Side-chain changes in a nanobody against a UPF0102 protein

The target is UPF0102 protein L615_004000000090 from Actinomycetes.

Target sequence: MTTTAQARKAIGAYGEGRAARHLVELGMTVLERNWRCAEGEVDIVARDGTTLVVCEVKTRTSLVAGTPHEAVTDEKLERLKRLGERWAAEHDVTPDGIRVDLVAVMLRRRGAPTLEHVAGLL

Starting nanobody, numbered sequentially: QLQLVESGGGLVQAGGSLRLSCTASGSGILMGWFRQGPGKEREFVAYIIVSVGVTYYADSVKGRFTISRDNAKNTLYLQMNSLKSEDTAVYYCAALITVSGRLTFVWGKGTRVTVSS

Predicted structure:
């Protein structure tokens, strides 16, 4: 049934929007969403002062194992940082540094969604 | 366990309106409407994320259909305006729930909508 895949897309799109709003509320500027290149995909590219932030967004609907940062492998983190470097080069941006963040959004049947932000995973 | 009962389908002229209802014995994280036209696969129409009220629509119905939910009555609605012959289908209410850690849709039995030209 392809209907579950469509529902997961809607849930993910909500989670990405919530994460983007969170970063803006912290004073960051969102520069790009869902950026793709030959090497992969980045959910959010943002600027925090002079730092470029590559933010991975995870949206969950159940309390299944692990903290947000444990759900992302070291290999994934390294790739996200390289994608940030590529984004900066392609857009003629010279940041003082590149940081990888994770935002986990928990969507529940009742009550407001909860959000965890782990800054500087790499 | 979760039961969904649709109502409000019927025969309507093109350009007309119908309001579908879905009475539910509970809710899911996401609830929505799907439809299946003659000889076609079941397709997405509209979703609502229950806890926050955020809605999503298929492009084919955007601007014409409105999904809403009455939390107190556990009733999901689909207001269908400016109906076209292409909207003819069986409409299904659905709720997305977690069963043993897996996301699963629960489906109603459907209500038929026929749009005559």
């Amino acid at each position: 049934m392809t209907t579950t895949a469509q529902a997961r897309k809607a849930i993910g799109a909500y989670g990405e929007g919530r994460a983007a709003r969170h970063l803006v509320e912290l004073g960051m500027t969102v520069l790009e969403r869902n950026w793709r290149c030959a090497e992969g995909e980045v959910d959010i590219v943002a600027r925090d002062g002079t730092t470029l932030v590559v933010c991975e967004v995870k949206t969950r609907t159940s309390l299944v194992a692990g903290t947000p940062h444990e759900a992302v492998t070291d290999e994934k983190l390294e790739r996200l940082k390289r994608l940030g470097e590529r984004w900066a080069a392609e857009h003629d941006v010279t940041p003082d540094g590149i940081r990888v963040d994770l935002v986990a959004v928990m969507l529940r049947r009742r009550g407001a969604p909860t959000l965890e932000h782990v800054a500087g995973l790499l | 366990q979760l039961q969904l009962v649709e109502s409000g389908g019927g025969l309507v002229q093109a350009g007309g309106s119908l309001r579908l209802s879905c009475t539910a014995s509970g809710s899911g994280i996401l609830m929505g409407w799907f439809r299946q036209g003659p000889g076609k696969e079941r397709e997405f129409v509209a979703y609502i994320i229950v806890s926050v009220g955020v809605t999503y629509y298929a492009d084919s119905v955007k601007g014409r259909f409105t999904i809403s939910r009455d939390n107190a009555k556990n009733t999901l609605y689909l207001q269908m305006n400016s109906l076209k012959s292409e909207d003819t289908a069986v409409y299904y209410c659905a709720a997305l729930i977690t069963v043993s850690g897996r996301l699963t849709f629960v489906w109603g039995k459907g209500t038929r909508v026929t749009v005559s030209s």

All structures and binding outcomes here are computed predictions, untested by experiment.

1. After L103D, does the nanobody bind the target more or less avidly? Prediction: More avidly, it seems. The starting binder has no reliable placement, whereas this variant settles with Asp103 forming a salt bridge to target Arg8. Pairing opposite charges may anchor it, and it becomes the working design.

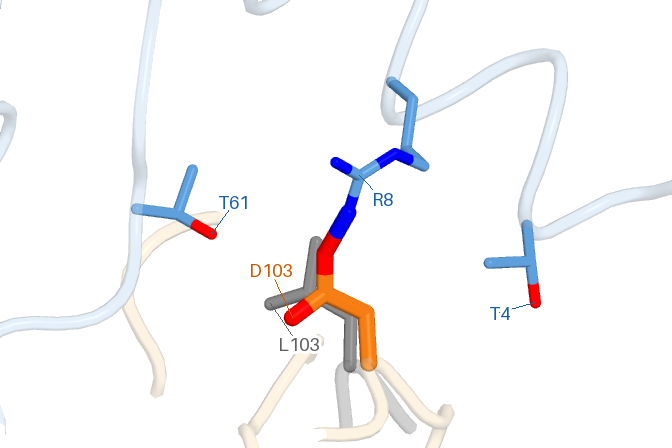
L103D near target Thr4, Arg8 and Thr61, with the old side chain gray, the new one orange and target residues blue. Only one of the repeated predictions is pictured each time, with dashes for its possible hydrogen bonds; some don't hold up in repeat predictions, and the text doesn't count them.

2. Would you expect G28L, Y56H and F105Y to help the binder engage? Prediction: No, they should greatly hinder engagement. Beforehand, Gly28 grazes target Arg109, Tyr56 hydrogen-bonds to the target backbone at Ala10 and Tyr14, and Phe105 rests on target Thr3, Thr4 and Ala7. The variant cannot be placed reliably, and no single change can be blamed.

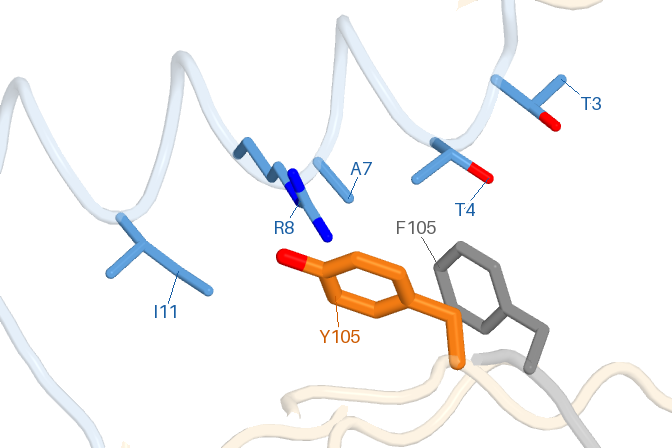
F105Y near target Thr3, Thr4 and Ala7.

3. Imagine the working design with only T98D added: how would its affinity compare? Prediction: Lower affinity. Thr98 only brushes target Thr61 and Ser62, so its contacts do little to explain why aspartate leaves the binding position uncertain.

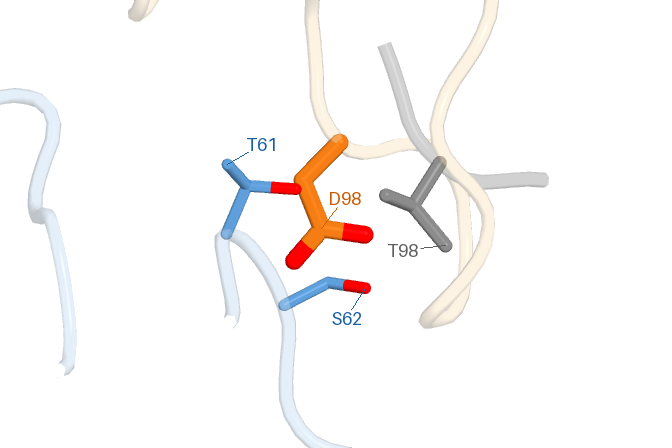
T98D near target Thr61 and Ser62.

4. Are I49P, D103L and F105H likely to harm binding? Prediction: No, they are likely very beneficial. Restored Leu103 trades the salt bridge for packing against target Arg8, Ile11 and Thr61. Pro49 keeps target Tyr14 but loses Leu107, and His105 keeps only target Thr3. Elsewhere, binder Ile29 gains target Ile11 and Tyr14, while binder Leu30 moves from target Ala7 to Ala10. Better nonpolar packing may outweigh the lost charge pair, though no change is tested alone. All three enter the working design.

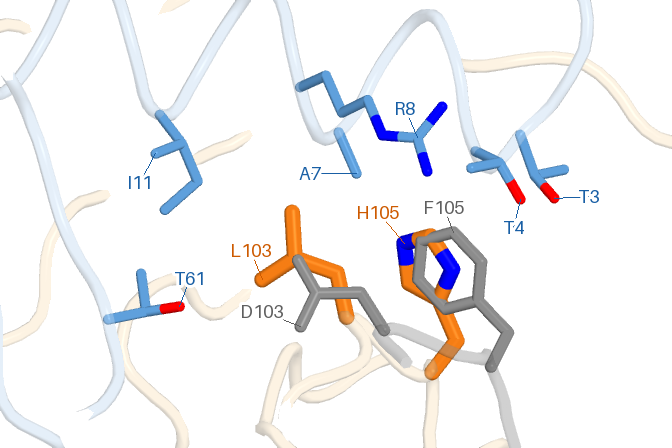
D103L and F105H near target Thr3, Arg8, Ile11 and Thr61.

5. Would one anticipate weaker binding with Y47R, P49Y and T98R? Prediction: Yes, much weaker. In the working design, Tyr47 covers target Gln6, Ala7 and Ala10, Pro49 meets target Tyr14, and Thr98 meets target Thr61. The variant finds no convincing fit, perhaps because it brings bulk and positive charge to an arginine-rich site.

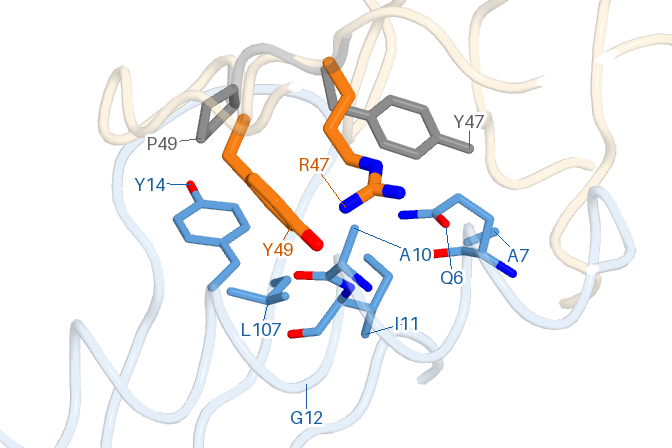
Y47R and P49Y, overlaid on the earlier pose, near target Gln6, Ala10 and Tyr14.

6. In what direction, if any, would Y56M move binding? Prediction: Upward. Tyr56 lies against target Ala13, whereas Met56 reaches Ala10 and Tyr14 of the same helix, which a flexible nonpolar chain may fit better. Binder Gly28 and Ser51 gain hydrogen bonds to target Gly111 and Tyr14 respectively, and binder Ile29 exchanges target Ile11 and Thr61 for Arg110. Met56 joins the working design.

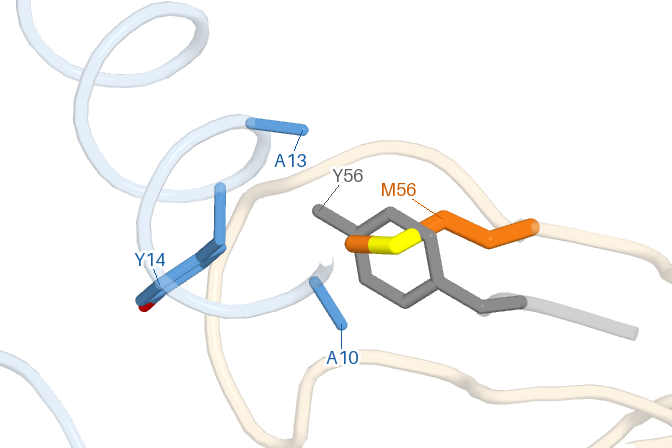
Y56M near target Ala10, Ala13 and Tyr14.

7. After M56R, T98D and H105S, does the binder hold on more or less avidly? Prediction: Far less avidly. Charges replace Met56, which sits on the target helix, and Thr98, which hydrogen-bonds to the target backbone at Arg108 and Arg109. Serine also shortens the side chain facing target Thr3. Any of these could explain why no dependable complex emerges.

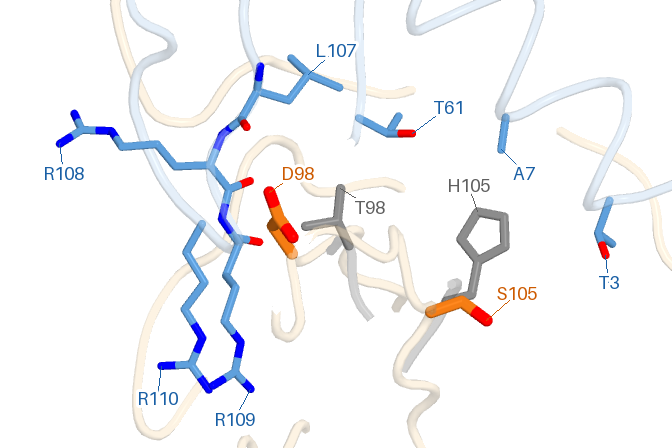
T98D and H105S, overlaid on the earlier pose, near target Thr3, Thr61 and Arg108.

8. Would you expect L96F to help engagement? Prediction: No, it should hinder it severely. Leu96 nestles against target Ala7 and Ile11. Phenylalanine leaves the binder without a clear placement, suggesting that a rigid ring fits poorly there.

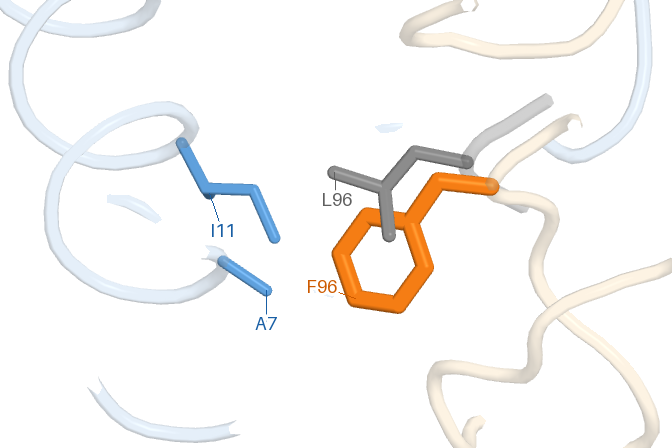
L96F near target Ala7 and Ile11.

9. Imagine a variant differing only by G53V, M56V and L103M: how would its affinity compare? Prediction: Much lower. Val53 gains target Arg21 and Val56 adds target Ala13, but Met103 lacks leucine's contacts with target Ala7 and Thr61. The binder shifts, breaking Gly28's bond to target Gly111 and pulling Ile29 off target Tyr14 and Arg110. The new contacts apparently cannot compensate.

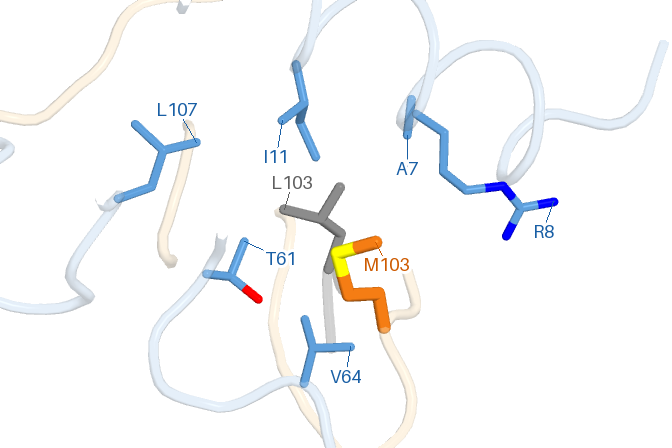
L103M near target Ala7, Arg8, Ile11 and Thr61.

10. Is H105M likely to harm binding? Prediction: Yes, likely very harmful. His105 lies against target Thr3, and methionine yields no trustworthy arrangement. A compact polar ring may suit this end of the helix, although that modest contact hardly explains so large a loss.

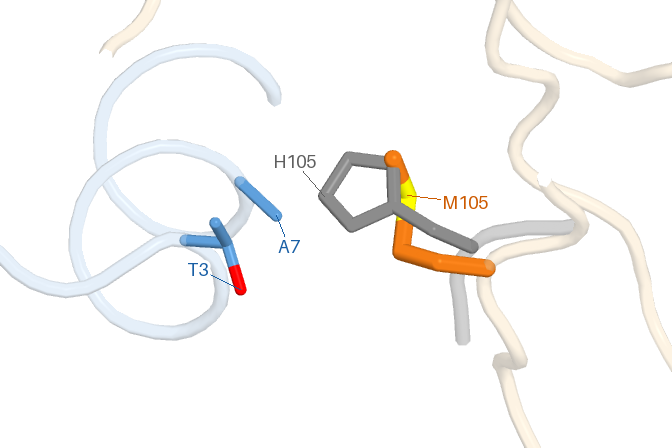
H105M, overlaid on the earlier pose, near target Thr3 and Ala7.

11. Would one anticipate poorer binding from I29S, S51V and G101Q? Prediction: Yes, far poorer. Ile29 spans target Tyr14, Leu107, Arg109 and Arg110, Ser51 hydrogen-bonds to target Tyr14 and Arg18, and Gly101's backbone bonds to target Thr61. The variant has no settled position, possibly through losing nonpolar bulk, a bonding hydroxyl or backbone freedom.

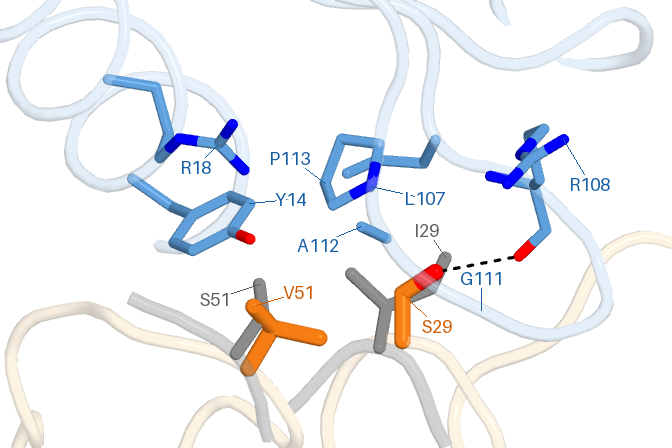
I29S and S51V near target Tyr14, Arg18 and Leu107.

12. Which way, if any, would L30F move binding? Prediction: Sharply downward. Like leucine, Phe30 touches target Ala10, Ile11 and Tyr14. However, binder Gly28 loses target Gly111, and binder Ile29 loses target Tyr14 and Arg110, so the ring seems to fit at its neighbors' expense.

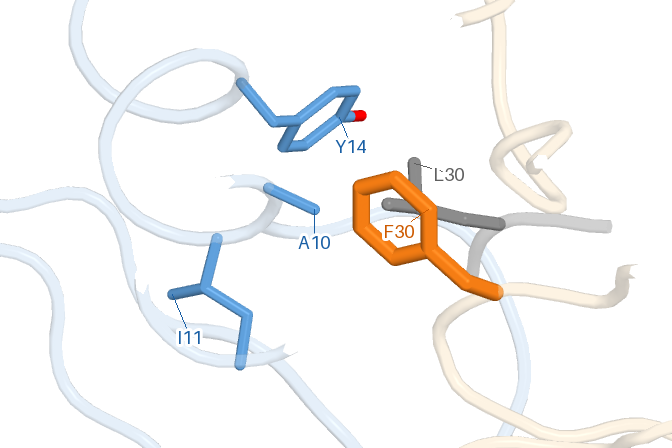
L30F near target Ala10, Ile11 and Tyr14.

13. After L30I, is binding more or less avid? Prediction: Much less avid. Isoleucine matches leucine in size, yet the binder's placement becomes uncertain. Branching next to the backbone may spoil the fit against target Ala10, Ile11 and Tyr14.

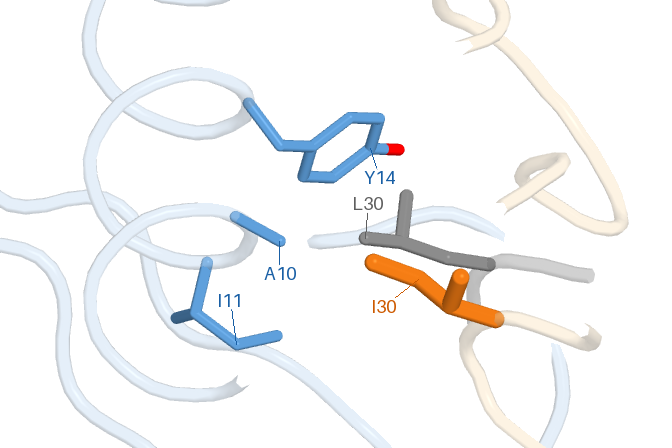
L30I near target Ala10, Ile11 and Tyr14.

14. Would you expect L30V to help the binder engage? Prediction: No, it should be a major hindrance. Valine, shorter and also branched near the backbone, gives no reliable complex. The target patch under binder Leu30 appears to need leucine's shape as well as its hydrophobicity.

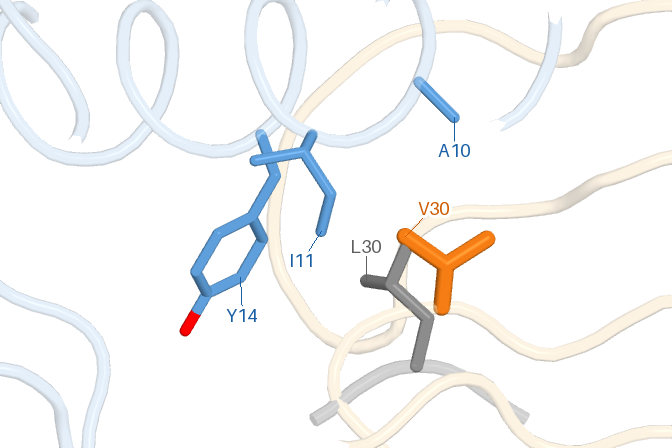
L30V near target Ala10, Ile11 and Tyr14.

15. Imagine T98Q as the only change: how would affinity compare? Prediction: Far lower than the working design's. Thr98 contacts target Thr61 and Leu107 and bonds to the target backbone at Arg108 and Arg109. In the repositioned variant, Gln98 merely skims Thr61. Glutamine is polar too, but probably too long to preserve that geometry.

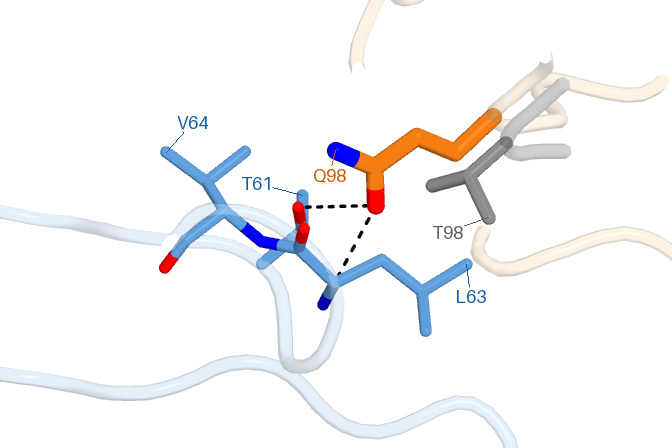
T98Q, with the old binder overlaid on the new pose, near target Thr61, Leu63 and Val64.

16. Is G53A likely to be harmful? Prediction: Yes, strongly so. Neither residue touches the target steadily, so direct contacts offer no explanation. The binder nevertheless shifts, losing contacts at Gly28 and Ile29. Glycine may permit a loop shape that alanine, and the earlier valine, disfavor.

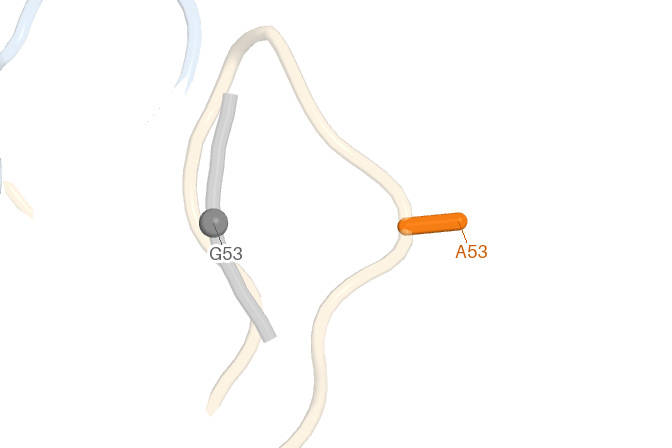
G53A, with the old binder overlaid on the new pose and no target residue close enough to draw.

17. Would one anticipate weaker binding with I29G, V52I and T98I? Prediction: Yes, much weaker. These changes remove Ile29's bridge between target helix and loop, enlarge Val52 beside target Arg21, and eliminate Thr98's hydroxyl. No credible placement results, and their separate effects are unknown.

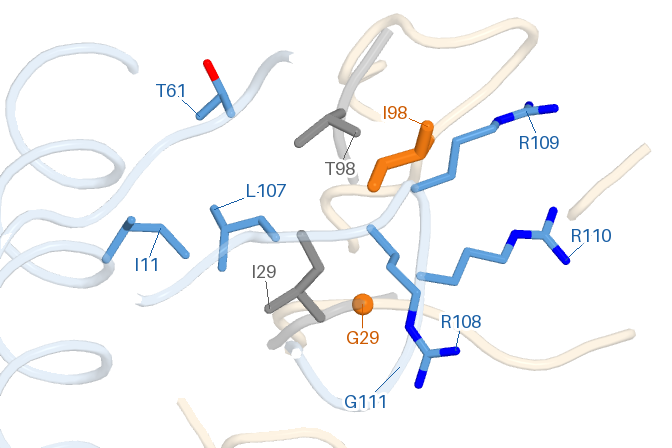
T98I and I29G, overlaid on the earlier pose, near target Thr61, Leu107 and Arg109.

The best design is variant 6, which carries I49P, Y56M and F105H and is predicted to bind far better than the start.

Final sequence: QLQLVESGGGLVQAGGSLRLSCTASGSGILMGWFRQGPGKEREFVAYIPVSVGVTMYADSVKGRFTISRDNAKNTLYLQMNSLKSEDTAVYYCAALITVSGRLTHVWGKGTRVTVSS

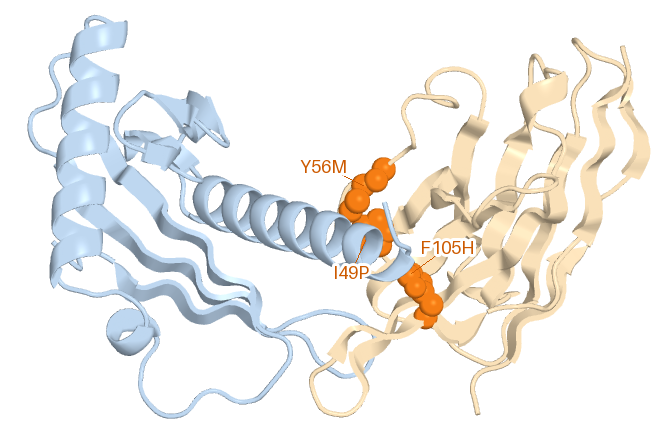
The final complex, with the target pale blue, the binder pale orange and side chains that differ from the start as orange spheres.

The predictions favor a binder that covers the target helix from Ala7 to Tyr14 with closely fitting nonpolar side chains: leucine at binder positions 30, 96 and 103, proline at 49 and methionine at 56. Binder Ser51 offers a small hydrogen-bonding group to target Tyr14 and Arg18, and binder His105 sets a ring against target Thr3. The target loop from Leu107 to Gly111 is held by binder Gly28's backbone, Ile29's nonpolar bulk and Thr98's hydrogen bonds.

In the binder, the predictions argue against phenylalanine at 30 or 96, isoleucine or valine at 30, methionine at 105, and replacing Thr98 or Gly53. Variants that add arginine at the interface also fare badly, though always alongside other changes.